Researcher: A tyrosine in a loop stands out at this site on archease from the DPANN group, with a helix rich in aspartates nearby.

The target sequence is: MEIMEPNSAIPKFKYLDHTSEAKFQANGATMEEAFAHSVLAMFNMLTDIKKVKPVLRKEIEIKAPKLDTLLFDFLDQFVVLLDTDGFIANQVDSLKITKKFEMYTLKAIVRGDSYKDYDVHGSLKAITYNDMVIKQQKNGTWIVQVVVDI

The starting minibinder, 64 residues long, is: MTIKEKIIPIIYEIKATVVKLIDEASEVAEKSGSEEEKEAAKEAIKTYGDIDYELNKLIEELNR

This is the structural model for those sequences.
Amino acid sequence: MEIMEPNSAIPKFKYLDHTSEAKFQANGATMEEAFAHSVLAMFNMLTDIKKVKPVLRKEIEIKAPKLDTLLFDFLDQFVVLLDTDGFIANQVDSLKITKKFEMYTLKAIVRGDSYKDYDVHGSLKAITYNDMVIKQQKNGTWIVQVVVDI
Amino acid sequence: MTIKEKIIPIIYEIKATVVKLIDEASEVAEKSGSEEEKEAAKEAIKTYGDIDYELNKLIEELNR
């Protein structure tokens, strides 16, 4: 909607389309690699992670009985870390997923830095289950697809 | 504080409890000598997992 005065070439205001979500798809030779690459995809939306120095270390452990919940909770940890600590992840040193007795355990070591010294843009508000995919393709590689609220 | 700023931390506390319950049920499923008890534990894990999923959906709704 746009409102204009009769004799003005410049409107008083105008509403612009705004994208409130972002969708990314991460690939890996293994499920673990696809999970790791999804972290990188998420943060690369906010800044050029190749420029981020991997000087801070975070250990992450997530337990869940379903893979989609495991992925959600894993990525949500980073939403929380960004909000509380200003942490930007740019490297995953290790990521292991094991399943025992109907429970998945994910353990990861992730590196990154505080946002303060980087050109950070946009926001990361929430992980969603919308259009979430965790799938092994015919060629044996894995895809992880996530929609996040920005 | 908004309502969501008050409620979201509570949801994370509930999720932590749910994960602890899943972990405890997983130990029962691993260590019990009773097949009946093992099957009950597996069913509990599934139920707690469904609850955790719905808690995540609630977080999503509150952050919209």

How does it sit on the target?

Modeller: All structures and effects on binding here come from computation, with nothing measured. The binder's first helix touches target D73, D76, V80 and the region around P65. Its second helix lies against that tyrosine, Y129, and runs on to target A126.

Researcher: What does I22→L do in the first helix?

Modeller: Predicted affinity increases, and this variant becomes the current lead. Both side chains rest on target P65 and M103, so the contacts alone don't explain the gain. Leucine branches farther from the backbone and may fit this nonpolar patch more comfortably.

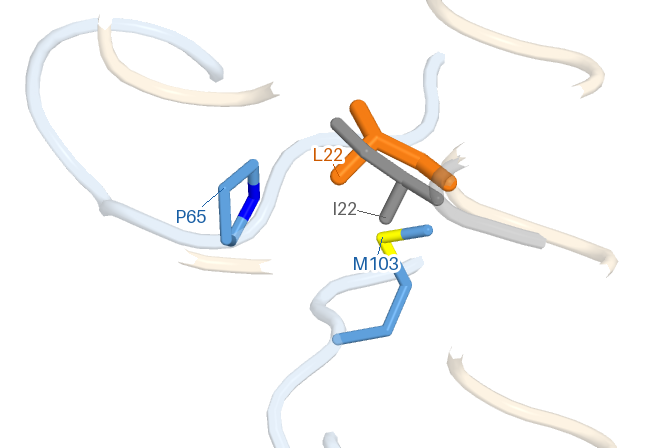
I22→L beside target P65 and M103, with the old side chain gray, the new one orange and target residues blue, as in all close-ups. In every panel, a dashed line is a polar contact in that particular model; the text goes by what most predictions agree on, which may be fewer bonds.

Researcher: And D52→H, in the second helix?

Modeller: It is predicted to be advantageous and is carried forward. The aspartate sits near target D73, like charge against like, whereas histidine hydrogen-bonds to D73 and touches A64. Trading repulsion for a bond probably helps. Elsewhere, binder V19, S26 and A29 gain contacts, while I45 leaves target P65.

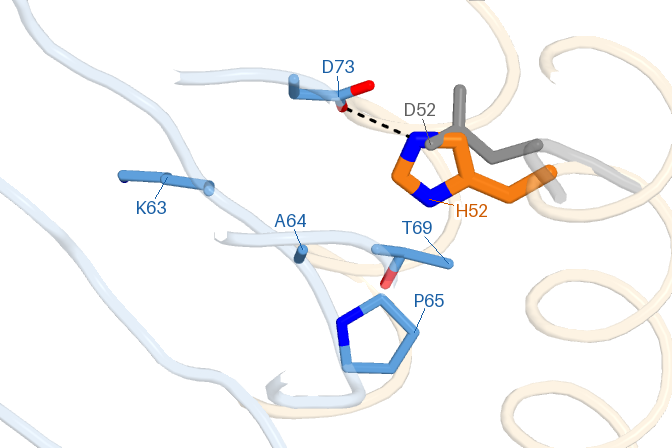
D52→H with target A64, T69 and D73.

Researcher: Farther along that helix, what about E60→D?

Modeller: That variant is a poorer predicted binder, so E60 stays. Either acid lies against target T128 and near the like charge of D149. Binder D50 even gains a salt bridge to target K66, leaving the decline without an evident cause.

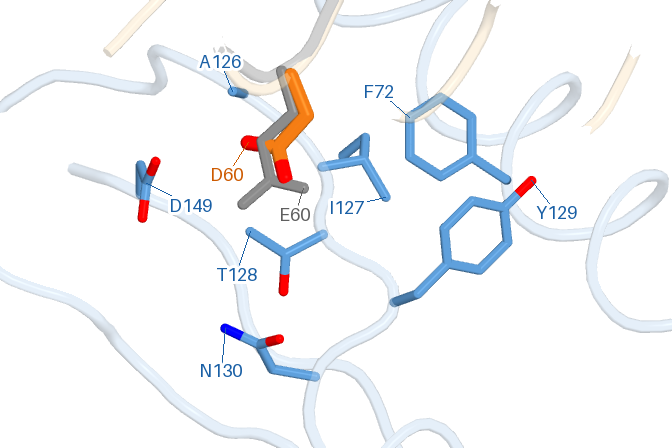
E60→D with target T128, Y129 and D149.

Researcher: How does V19→I fare in the first helix?

Modeller: It raises predicted affinity and joins the current lead. Valine and isoleucine both lean on target K63. The extra carbon may cover more of that lysine's nonpolar stem.

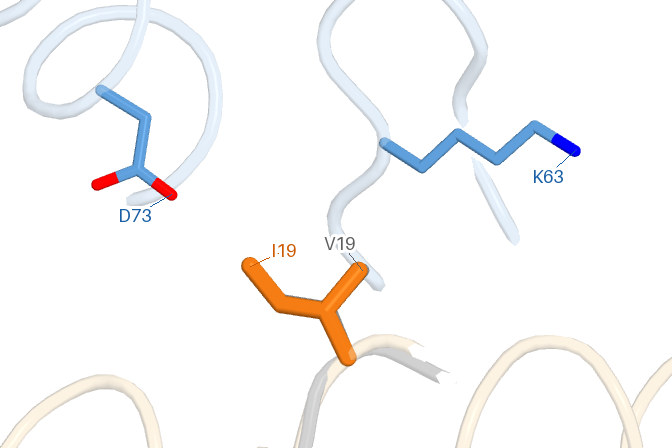
V19→I with target K63 and D73.

Researcher: One turn along, what happens with D23→N?

Modeller: The edit is predicted to be damaging and is dropped. Aspartate forms a salt bridge with target K63, while neutral asparagine only grazes K63 and M103. The two are similar in size, so charge is probably what matters.

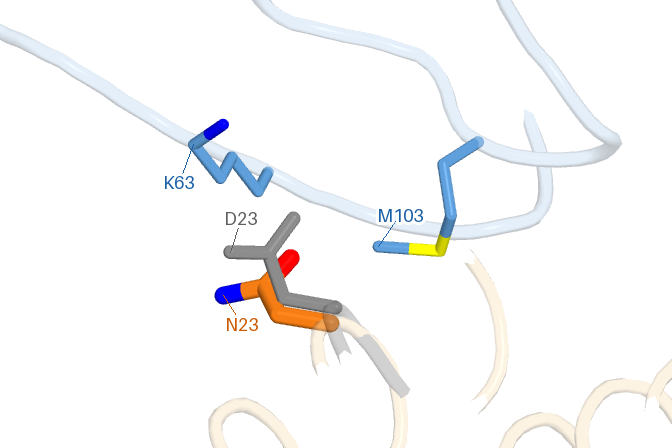
D23→N with target K63 and M103.

Researcher: What about N63→R, near the end of the binder's second helix?

Modeller: Predicted affinity increases greatly, making this the current lead. Asparagine hardly reaches target K125 and A126. Arginine lies against both and forms a salt bridge with target D83. Its length and positive charge seem well suited to this acidic edge.

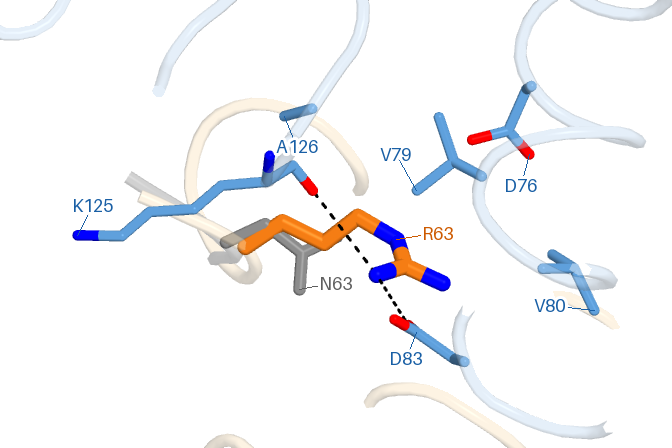
N63→R with target D83, K125 and A126.

Researcher: And R63→E at the same position?

Modeller: It gives a far poorer predicted binder, so arginine remains. Glutamate gives up the contacts with target D83, K125 and A126 and puts a negative charge near D76, where it is probably repelled. Binder I19, K38 and K42 also lose contacts, although E30 gains a salt bridge to target K100.

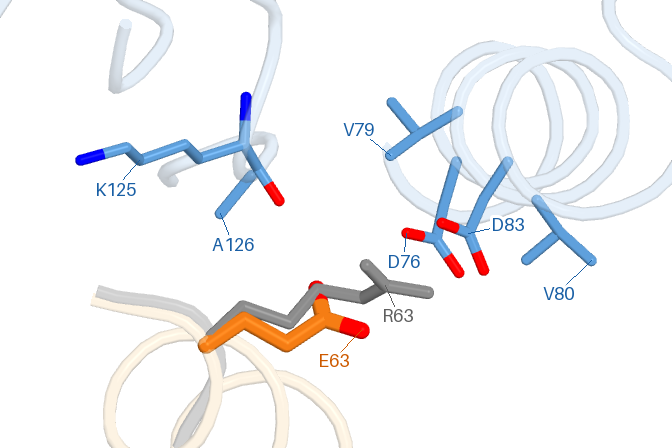
R63→E with target D76, D83, K125 and A126.

Researcher: Back in the first helix, what does Y12→K do?

Modeller: Predicted affinity decreases sharply, and Y12 is kept. Tyrosine hydrogen-bonds to target D76 and covers both D76 and V80, but lysine merely brushes V80. Binder R63 also switches from target D83 to D76. A positive charge apparently cannot replace the ring and its hydroxyl, even beside an acid.

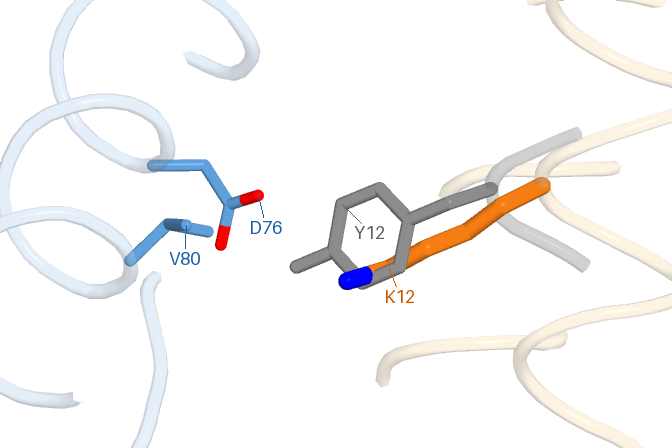
Y12→K with target D76 and V80.

Researcher: How about K46→R in the second helix?

Modeller: It is predicted to be tolerated, with no real change, so the current lead stands. Neither side chain makes lasting contact with the target, which probably explains the indifference.

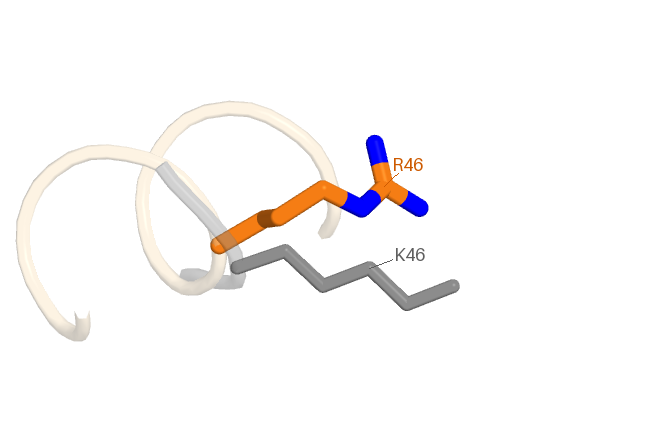
K46→R, with no target residue close enough to be drawn.

Researcher: What comes of R63→K in the binder?

Modeller: Predicted affinity decreases, and arginine stays. Lysine still touches target A126, but it loses K125 and pairs with D76 instead of D83. Charge alone seems insufficient here: arginine's longer reach and broad tip may be what secure D83.

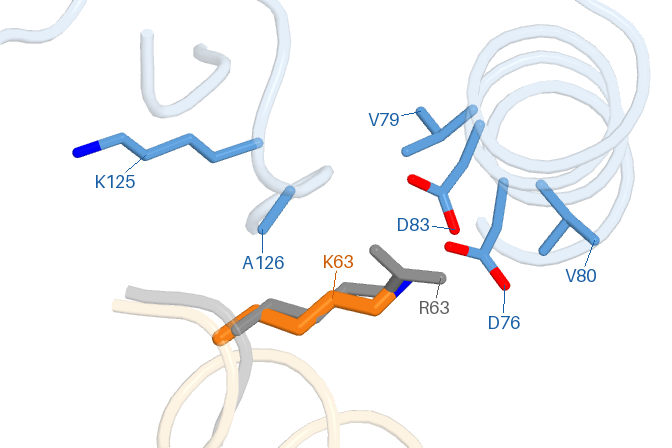
R63→K with target D76, D83, K125 and A126.

Researcher: And H52→Q, midway along the second helix?

Modeller: Predicted affinity is about the same, so the current lead keeps histidine. Glutamine preserves the hydrogen bond to target D73 and the contact with A64, adding T69 and a bond to the backbone of target K63. Binder S26 loses its bonds to the target backbone and I19 its contact, which may offset those additions.

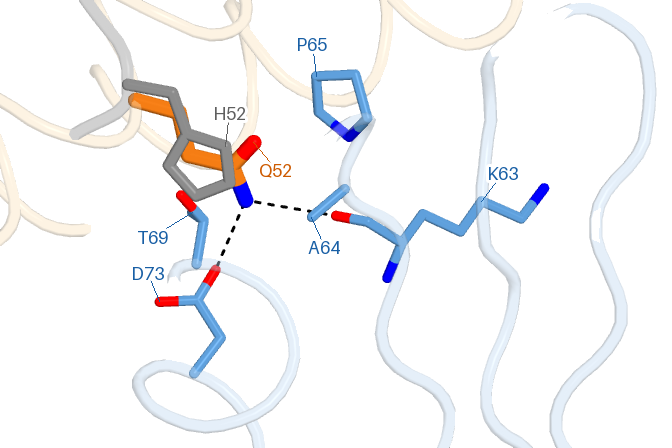
H52→Q with target K63, A64, T69 and D73.

Researcher: What does L22→W do in the first helix?

Modeller: It is predicted to be severely damaging, and leucine is retained. Tryptophan adds target A64 and E102 to the existing P65 and M103, but binder Y12, D23 and S26 each lose a contact. The bulky ring probably pushes the helix out of position.

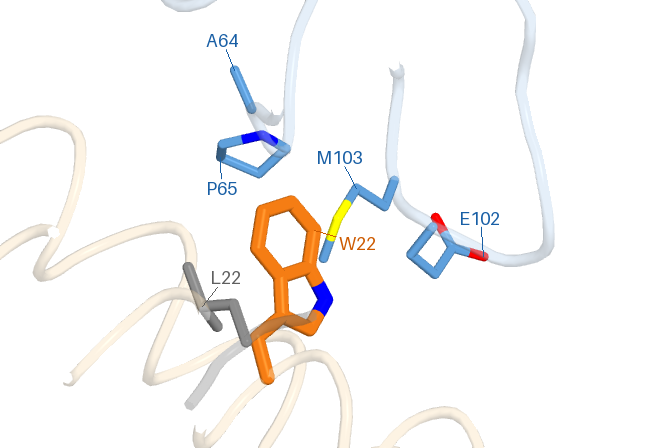
L22→W with target A64, P65, E102 and M103.

Researcher: And the binder's R63→Q?

Modeller: This is a much poorer predicted binder and is set aside. Glutamine has no salt bridge to target D83 and only skims D76, K125 and A126. As with glutamate, binder I19, K38 and K42 lose contacts. A polar side chain without positive charge seems unable to anchor this end.

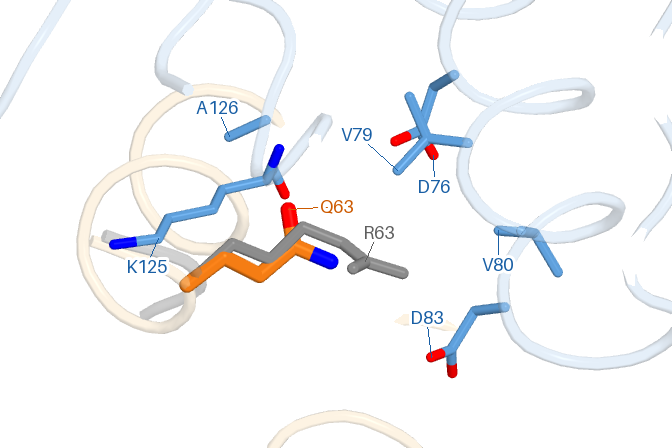
R63→Q with target D76, D83, K125 and A126.

Researcher: What about E30→D, late in the first helix?

Modeller: Predicted affinity is essentially unchanged, and E30 stays. Glutamate scarcely touches target K100 and F101, while aspartate settles against both. That closer contact at the rim appears to add little.

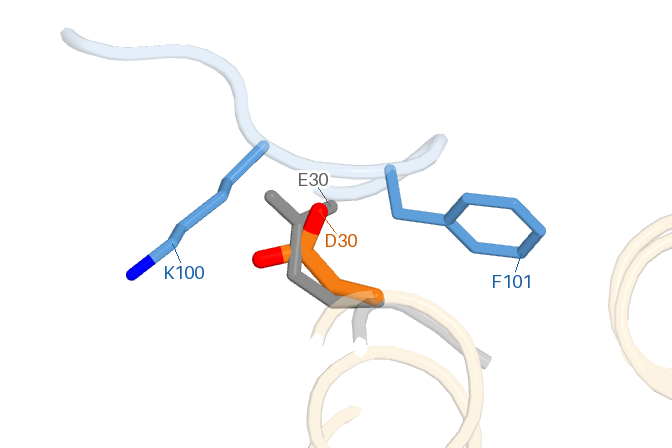
E30→D with target K100 and F101.

Researcher: How does Y53→H fare in the second helix?

Modeller: It is predicted to be tolerated but brings no gain, so it is not adopted. Tyrosine contacts target T69 and Y129, and histidine only Y129. A smaller ring against Y129 seems sufficient.

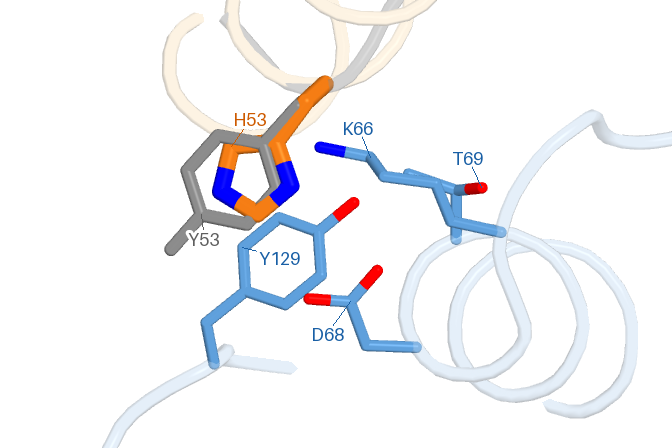
Y53→H with target T69 and Y129.

Researcher: And K38→V, early in that helix?

Modeller: Predicted affinity holds level, and the current lead is unchanged. Both residues lie against target F101, though binder K42 loses touch with E102 in the variant. The contact with F101 probably needs only some nonpolar surface, which valine and lysine's stem both offer.

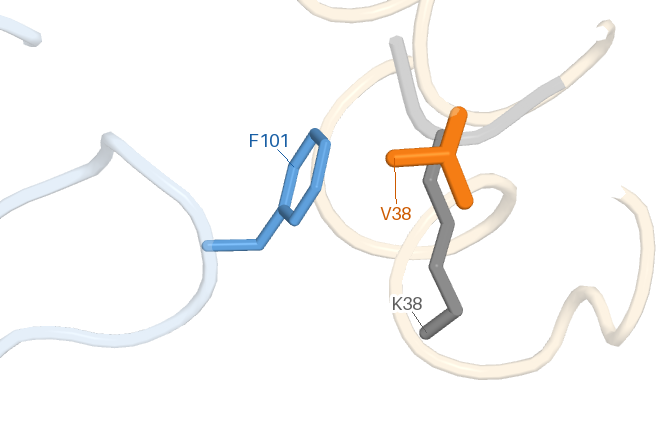
K38→V with target F101.

Researcher: What happens with Y12→E in the first helix?

Modeller: There is a large decrease in predicted affinity, so tyrosine remains. Glutamate loses the hydrogen bond to target D76 and the contact with V80, and brings like charge close to D76. Binder R63 again moves from D83 to D76. Since both charges fare badly at position 12, losing the tyrosine itself is the likely common cause.

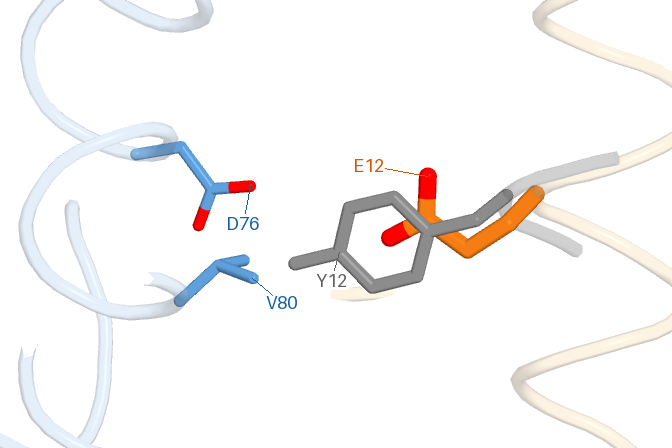
Y12→E with target D76 and V80.

Researcher: And H52→L in the second helix?

Modeller: The variant is a poorer predicted binder, so histidine is kept. Leucine touches target T69 but loses A64 and cannot hydrogen-bond to D73. Histidine and glutamine both make that bond, while aspartate and leucine lack it, suggesting that this position needs a donor.

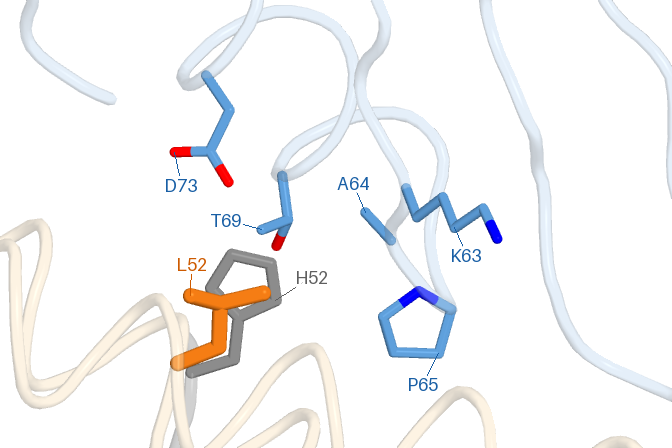
H52→L with target A64, T69 and D73.

Researcher: What does S26→F do in the first helix?

Modeller: It lowers predicted affinity and is not carried forward. Serine touches target M103 and hydrogen-bonds to the backbone of K100 and F101. Phenylalanine spreads over P65, F101, E102 and M103 but cannot make those bonds, and binder D23, K38 and K42 lose contacts. A small polar side chain seems to fit this loop better.

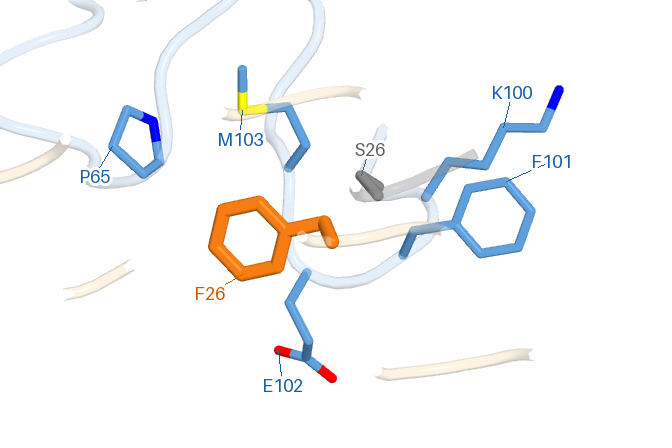
S26→F with target P65, K100, F101, E102 and M103.

Researcher: Which design is best overall?

Modeller: The one combining V19→I, I22→L, D52→H and N63→R. It is a far better predicted binder than the start, and its interface is modelled with confidence.

Its sequence is: MTIKEKIIPIIYEIKATVIKLLDEASEVAEKSGSEEEKEAAKEAIKTYGDIHYELNKLIEELRR

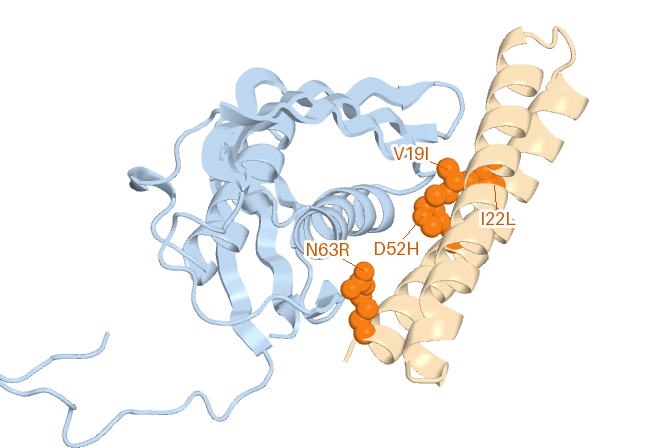
The final complex, with the target pale blue, the binder pale orange and side chains that differ from the start as orange spheres.

Researcher: So what does this target want from a binder?

Modeller: The predictions favor a specific partner for each acid on the target's helix: tyrosine at binder position 12 for D76 and neighboring V80, a donor such as histidine or glutamine at 52 for D73, and arginine at 63 for D83. They also favor isoleucine at 19 and aspartate at 23 against target K63, leucine at 22 on P65 and M103, serine at 26 for the loop backbone, and glutamate over aspartate at 60.

Binder K15 and N56 also bond to target D73, and N56 and K57 lie against Y129, but their importance is untested. Binder positions 30, 38, 46 and 53 each accept the one substitution tried. The predictions argue against acids at 12, 52 or 63, lysine at 12, loss of charge at 23 or 63, leucine at 52, and bulky rings at 22 or 26, even when those rings touch more of the target.